Edits to an antibody Fv against UPF0102 protein GH141_04730

The target was the bacterial UPF0102 protein GH141_04730, with the sequence: MNRKSLGRRGEEIAQRFLKKQGYRILARNFHTRWGELDIVAQDGAEVVFVEVKTRTSSDFVRPEEAVNFKKQDHLRKAAEIWLAKNYSLEPPPCRFDVVAVIIKKDNEPEIEHLRDAFQ

The starting Fv, numbered sequentially along each chain, was: VH: QVQLQQSGAELMKPGASVKISCKATGYTFTYYIIAWVKQRPGHGLEWIGEIDPSNGDTNYNEKFKGKATFTADTSSNTAYMQLSSLTSEDSAVYYCARHHKFMYVFAYWGQGTTLTVSS VL: DIQMTQTTSSLSASLGDRVTISCRASQDIDILFNWYQQKPDGTVKLLIYYADNLVSGVPSRFSGSGSGTDYSLTISNLEQEDIATYFCQQTLSYPRTFGGGTKLEIK

Predicted starting complex, target first:
Amino acid sequence: MNRKSLGRRGEEIAQRFLKKQGYRILARNFHTRWGELDIVAQDGAEVVFVEVKTRTSSDFVRPEEAVNFKKQDHLRKAAEIWLAKNYSLEPPPCRFDVVAVIIKKDNEPEIEHLRDAFQ
Amino acid sequence: QVQLQQSGAELMKPGASVKISCKATGYTFTYYIIAWVKQRPGHGLEWIGEIDPSNGDTNYNEKFKGKATFTADTSSNTAYMQLSSLTSEDSAVYYCARHHKFMYVFAYWGQGTTLTVSS
Amino acid sequence: DIQMTQTTSSLSASLGDRVTISCRASQDIDILFNWYQQKPDGTVKLLIYYADNLVSGVPSRFSGSGSGTDYSLTISNLEQEDIATYFCQQTLSYPRTFGGGTKLEIK
Repeated sequence: MNRKSLGRRGEEIAQRFLKKQGYRILARNFHTRWGELDIVAQDGAEVVFVEVKTRTSSDFVRPEEAVNFKKQDHLRKAAEIWLAKNYSLEPPPCRFDVVAVIIKKDNEPEIEHLRDAFQ
Repeated sequence: QVQLQQSGAELMKPGASVKISCKATGYTFTYYIIAWVKQRPGHGLEWIGEIDPSNGDTNYNEKFKGKATFTADTSSNTAYMQLSSLTSEDSAVYYCARHHKFMYVFAYWGQGTTLTVSS
Repeated sequence: DIQMTQTTSSLSASLGDRVTISCRASQDIDILFNWYQQKPDGTVKLLIYYADNLVSGVPSRFSGSGSGTDYSLTISNLEQEDIATYFCQQTLSYPRTFGGGTKLEIK
């Protein structure tokens, strides 16, 4: 499975996981010149910007270390643009989450959900 | 009906400290950021920094680190800025302003607090 | 730090005029840019957010435009109440810097 297909599958898995947890999906793959928001979801009164990290069991990268400061900065800018397009001056509370998806050949995917992963 | 009410004018001597308050009404205090802005006569507006009342997190303009200290009291819906080791350069009007955590639009401003530092 | 430059510090115009106030960022800030009005009594309010979105209740004679590094505020049909100082602000990065201001006076 190439990197592009792996990423799409991971995002599909993450989306289903979030729906099962009661989130409503507001947008997917929202692109800006500063960066892309993988999933934008609603968790009750909160808007949640979700970064999806997808790997196979042969990959070894810790999810909680996966979003460096440069990427975080790009995600904040993309989130601001999304909010500007979808709300006026009174948007709801927001947060950034990371969902790590480990795709396994013979088993269900392993999912780690890090809530409020960075500011 | 969002309102930010600041404390009154202050006359201070060099070397002293002062604490300026910003009382918020008409919205949920912990959902928004309080920013502080300095304006000296003949100068523009300077962003001093900000505080997130929900968790106490702060971000300071490097120029004001060691000069300004932010706190917030969620029981009284009031943000505070303390200025230490006052000099004549601290004579200014100080504003608080509110913005969303991820939309940096200062939609509401306090009325300003005049600080005069003289010997 | 991103520098915001308003090259015109003071502007004098007549009632009914169309005026344009310019602001330039030291780098591309991609519409993460606001305009504020400060009245002579010190009252500050937001006029325009994200380059061209007019705040509800602000008169339609105010408009904003621009992208990249160059932004402008236009006031058509200038009125007495428009006597104020106008500040631009970038919101792309910390510290959130403002322009030096443009003081508008009416003859």

All structures and binding effects described here were computed, and none were measured.

Round 1 combined VH S54E and VH Y104I, and predicted target engagement improved relative to the starting design. VH 54, in CDR-H2, made no steady contact as either residue. In CDR-H3, VH I104 kept the backbone hydrogen bond to target helix residue E80, which required no aromatic ring. Nearby VH F102 gained packing against target F49 and L83, so the smaller neighbour may have let the loop settle into this hydrophobic patch. Both edits entered the parent, the best design so far.

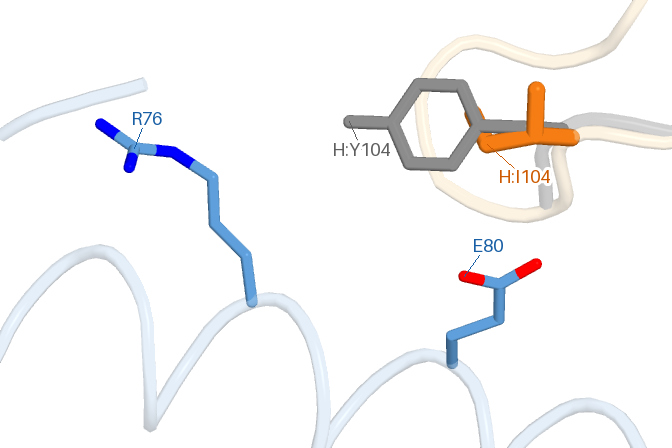
VH Y104I with target R76 and E80, showing the old side chain in gray, the new one in orange and target residues in blue. Here and below, any dashes link polar atoms that lie close in one sampled model; some don't hold up in repeat predictions, and the text doesn't count them.

Round 2 introduced VH M103Q and VH A107P in CDR-H3. Of the variant and the parent, the better predicted binder was the variant. VH M103 had packed against target L83 and P91, whereas the glutamine lay against L89 and P91 and hydrogen-bonded to the backbone of S88 and E90. An amide plausibly suited the exposed backbone of this target loop. VH 107 remained marginal, but VH H100 gained a bond to the target P91 backbone, and VL Y49 packed against target S88 and bonded to the L89 backbone. Both edits were kept.

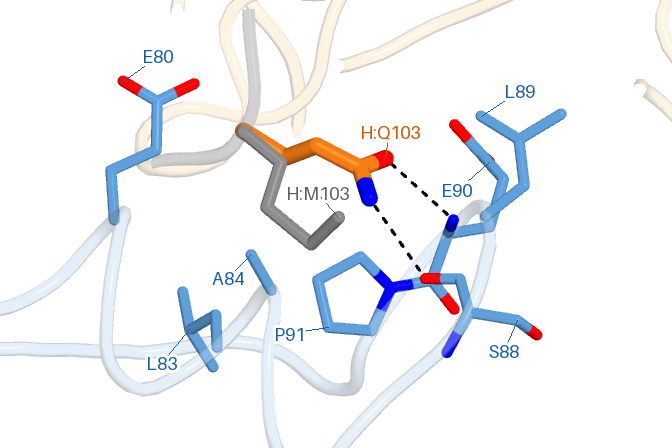
VH M103Q with target E80, L83, A84 and S88 to P91.

In round 3, VH H100I and VH P107L were compared with the parent, and predicted binding was far worse. The histidine had hydrogen-bonded to the backbone of target P91 and P92 and packed against P91 and C94. Isoleucine, with no polar side-chain atoms, retained only the P91 packing. VH Y31 also lost target P93, and VH F102 lost F49 and R95. New packing of VH L107 against target L89 apparently could not compensate, and the parent was retained.

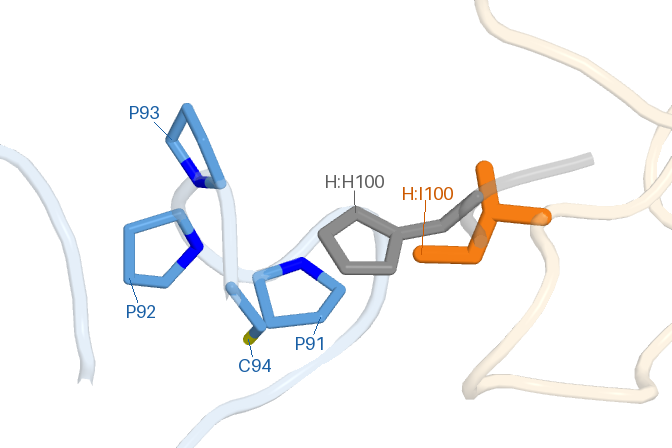
VH H100I with target P91, P92, P93 and C94.

Round 4 placed VL T91R and VL L92W in CDR-L3. Against the target, this variant was predicted to perform far worse than the parent. VL R91 formed a salt bridge with target E80, which the threonine had only grazed. VL W92 kept the leucine's packing against target W34 and K77 and added a backbone bond to K77. However, VH V105 lost target L89 and VL Y49 lost S88. Two bulky residues may have shifted the Fv, although the contacts did not explain so large a drop. Neither edit was kept.

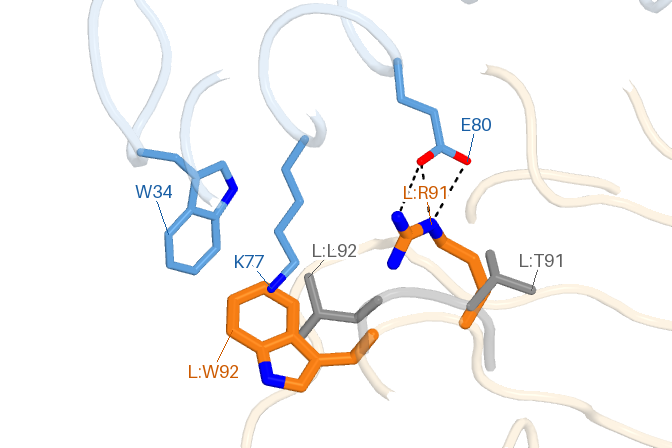
VL L92W and VL T91R with target W34, K77 and E80.

Round 5 paired VL L32F with VL Y94R, and modelled engagement improved over the parent. In CDR-L1, the leucine had touched only target E80, while phenylalanine spanned K77, E80 and I81. A broad ring is well suited to lying across the nonpolar parts of such helix side chains. In CDR-L3, VL Y94 had made no steady contact, and the arginine sat near the like charge of target R76. The phenylalanine was thus the likelier source of the gain, though it was not tested alone. Both edits were carried forward.

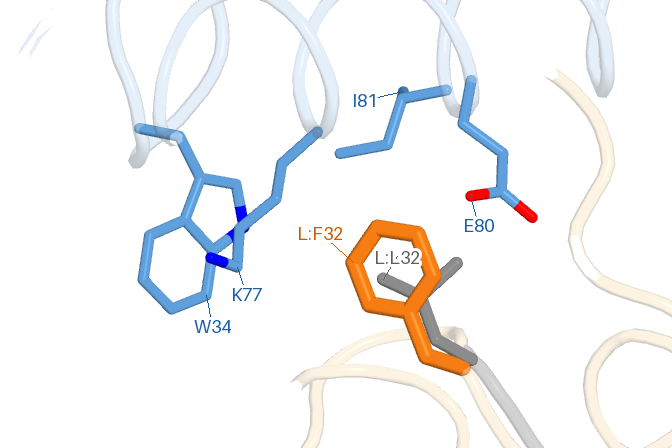
VL L32F with target W34, K77, E80 and I81.

Round 6 tested VH Y31F and VH D57S. Neither the variant nor the parent was the clearly better predicted binder. Without its hydroxyl, VH 31 in CDR-H1 no longer held steady contact with target P93. VH 57 in CDR-H2 gave up a faint contact with target Q119, and VL D30 stopped packing against W34. These contacts appeared to contribute little, and the parent stood.

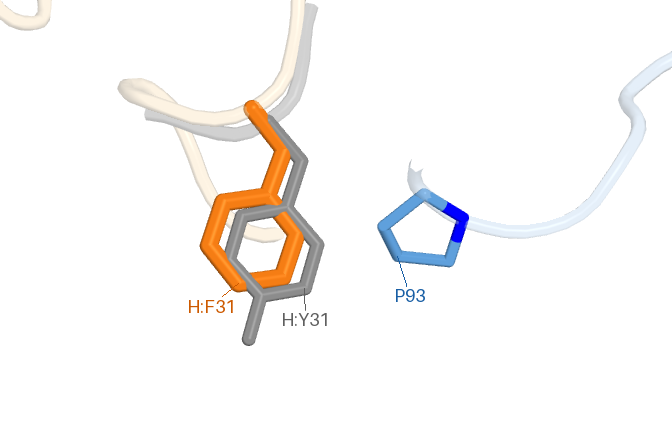
VH Y31F with target P93.

In round 7, the variant carrying VH Y32R and VL F32R was judged far worse than the parent in predicted binding. VH R32 replaced the tyrosine's hydrogen bond and packing at target E90 with a salt bridge, and bonded to the P91 backbone. VL R32 formed a salt bridge with target E80 and bonded to the K77 backbone, but lost the ring's packing against K77 and I81. VH H100 lost its bond to target P91, and VH F102 shifted from F49 and R95 toward R76. Exposed salt bridges, which compete with water, probably repaid little of this disruption. The edits were discarded.

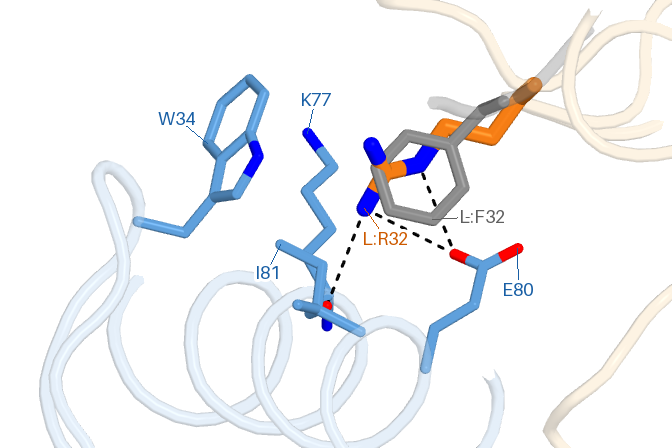
VL F32R with target W34, K77, E80 and I81.

With VL I31L and VL L92E, the round 8 variant was expected to perform worse than the parent. The isoleucine in CDR-L1 had packed against target I81, which its differently branched isomer hardly reached. VL E92 kept the packing against target W34 and K77 and added a salt bridge and a backbone bond to K77, but lay near the like charge of D73. Packing of VH I104 against target E80 and VL Y49 against S88 also disappeared. Looser packing or charge repulsion could have been responsible, and the parent was unchanged.

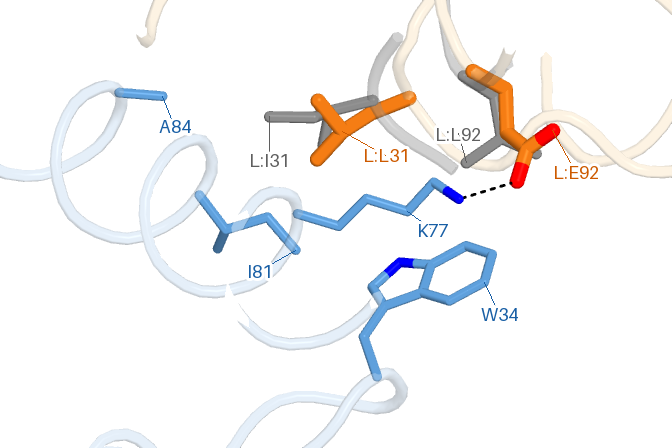
VL L92E and VL I31L with target W34, K77, I81 and A84.

Round 9 combined VH Y31R and VH I104T, leaving predicted engagement comparable to that of the parent. The arginine packed against target P93 as the tyrosine had. VH T104 kept the backbone bond to target E80 and traded the isoleucine's packing for a further hydrogen bond to it, while VH F102 gained target A79. The polar and nonpolar contacts may have been of similar value. The edits were not adopted.

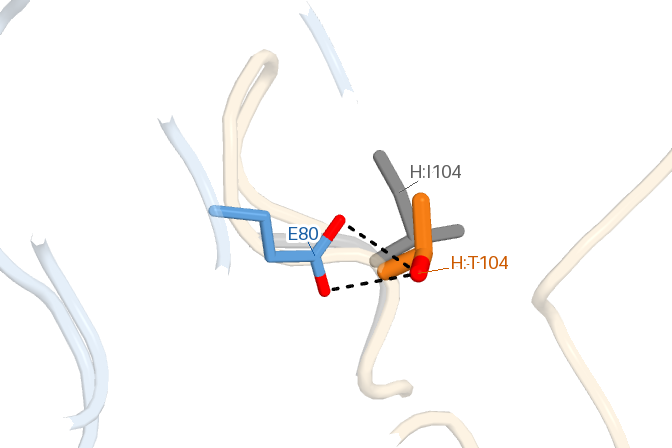
VH I104T with target E80.

Round 10 introduced VH K101R and VH Q103R in CDR-H3. Of the two designs, the parent was the better predicted binder. VH R101 reached target Q119, where the lysine had made no steady contact. VH R103 still packed against target L89 and P91, but bonded to the backbone of L83, Y87, S88 and L89, releasing E90. Meanwhile, VH Y32 and VH H100 lost their bonds to target E90 and P91 respectively, VH F102 lost F49, and VH E54 approached the like charge of target D116. The longer side chain at VH 103 may have displaced its neighbours. Both edits were dropped.

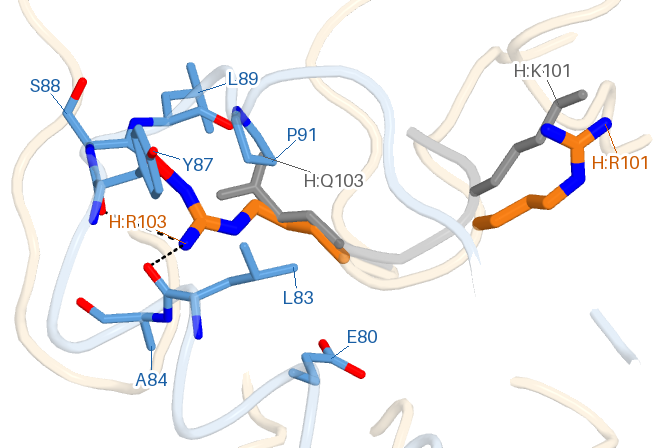
VH Q103R and VH K101R with target E80, L83, A84, Y87, S88, L89 and P91.

In round 11, VH F102V and VL L92F were assessed against the parent, and predicted binding was about equivalent. Valine gave up target F49 and R95, kept L83, C94 and F96, and picked up A79 and E80, suggesting that this patch accepted a smaller hydrophobic residue. VL F92 preserved packing against target W34 and K77 and added a backbone bond to K77, while VL D30 lost its salt bridge to R33. Opposing effects of the two edits could not be excluded, and the parent remained.

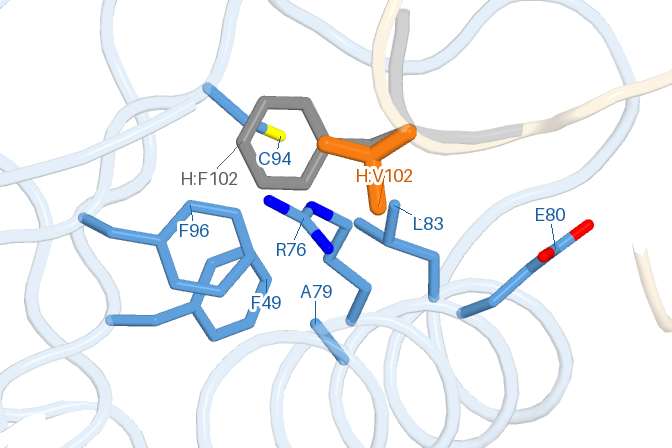
VH F102V with target F49, R76, A79, E80, L83, C94 and F96.

The round 12 variant, with VH Y32N and VH Y108K, was predicted to perform on par with the parent. The short asparagine only brushed target E90, losing the tyrosine's hydrogen bond and packing. At the end of CDR-H3, VH K108 lost the tyrosine's slight contact with the same glutamate. Both tyrosines seemed dispensable, perhaps because VH R98 still paired with target E90. Neither edit was carried forward.

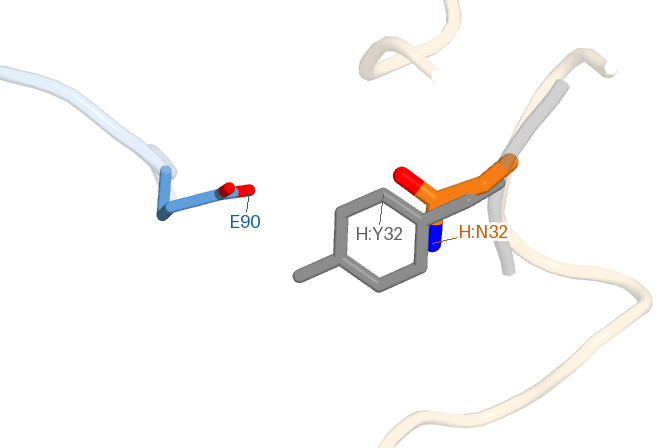
VH Y32N with target E90.

Round 13 paired VH H100L with VL F32M, and predicted engagement was reduced relative to the parent. Leucine packed against target E90 and P91 but could not make the histidine's backbone bonds. Methionine kept target E80 and I81 but lost K77. As in round 3, VH Y31 lost target P93 and VH F102 lost F49 and R95, consistent with the histidine positioning the heavy-chain loops. A new bond from VH K101 to target Q119 seemingly did not offset this, and the parent was kept.

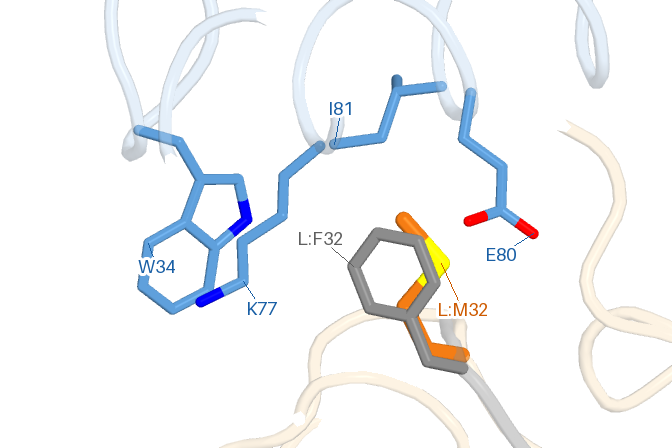
VL F32M with target W34, K77, E80 and I81.

Round 14 tested VH H100G and VL L92E. Between this variant and the parent, the predictions favored the parent. Glycine made none of the histidine's contacts, and VH Y31 again lost target P93. VL E92 formed its salt bridge with target K77, this time with no close approach to D73, and CDR-L1 gained packing against target R33 and W34. Removal of the histidine was a plausible cause, but VL L92E had also accompanied the decline in round 8. The edits were not retained.

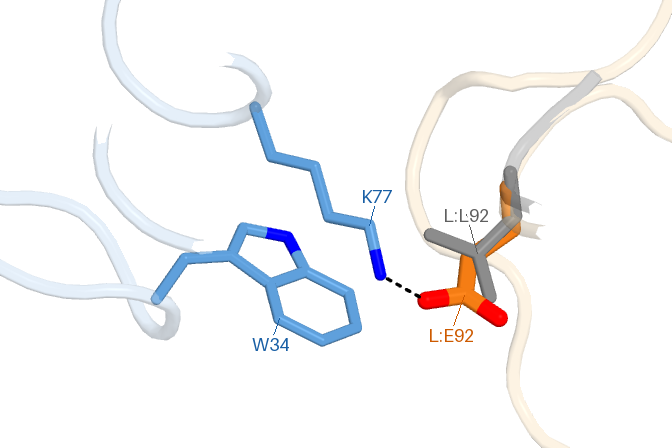
VL L92E with target W34 and K77.

The best design overall came from round 5 and carried VH S54E, M103Q, Y104I and A107P with VL L32F and Y94R. Its predicted binding was far better than that of the start, and its interface was modelled with confidence. Its sequence was: VH: QVQLQQSGAELMKPGASVKISCKATGYTFTYYIIAWVKQRPGHGLEWIGEIDPENGDTNYNEKFKGKATFTADTSSNTAYMQLSSLTSEDSAVYYCARHHKFQIVFPYWGQGTTLTVSS VL: DIQMTQTTSSLSASLGDRVTISCRASQDIDIFFNWYQQKPDGTVKLLIYYADNLVSGVPSRFSGSGSGTDYSLTISNLEQEDIATYFCQQTLSRPRTFGGGTKLEIK

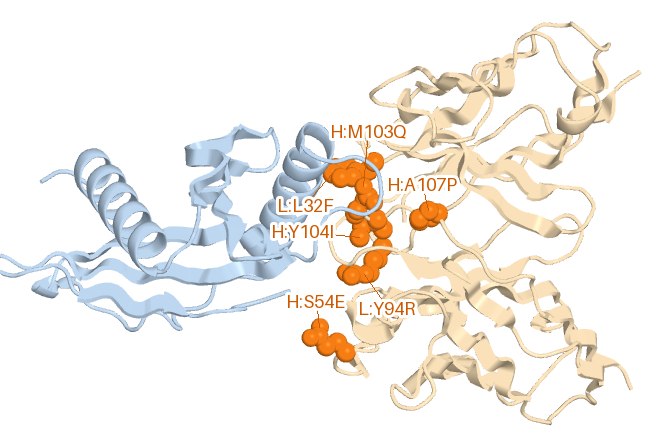
The final complex, with the target in pale blue, the binder in pale orange and side chains that differ from the start as orange spheres.

Although edits were always tested in pairs, the predictions favored a CDR-H3 that combined backbone hydrogen bonds with hydrophobic packing. This meant histidine at VH 100 for target P91 and P92, glutamine at VH 103 for target S88 and E90, and phenylalanine or valine at VH 102 for target L83, C94 and F96. Isoleucine or threonine served at VH 104, beside target E80. On the light chain, they favored phenylalanine at VL 32 and isoleucine at VL 31 against the target helix, and leucine or phenylalanine at VL 92 against target W34 and K77. The best design also kept VH R98 paired with target E90, VL D28 and D30 with R33, VL Y50 bonded to E80, and VH V105 and VL L46, Y49 and V55 around L89. VH 31 appeared tolerant. The predictions disfavored variants that replaced VH H100, lengthened VH 103 to arginine, or sought new salt bridges with arginine at VH 32, VL 32 or VL 91 or glutamate at VL 92.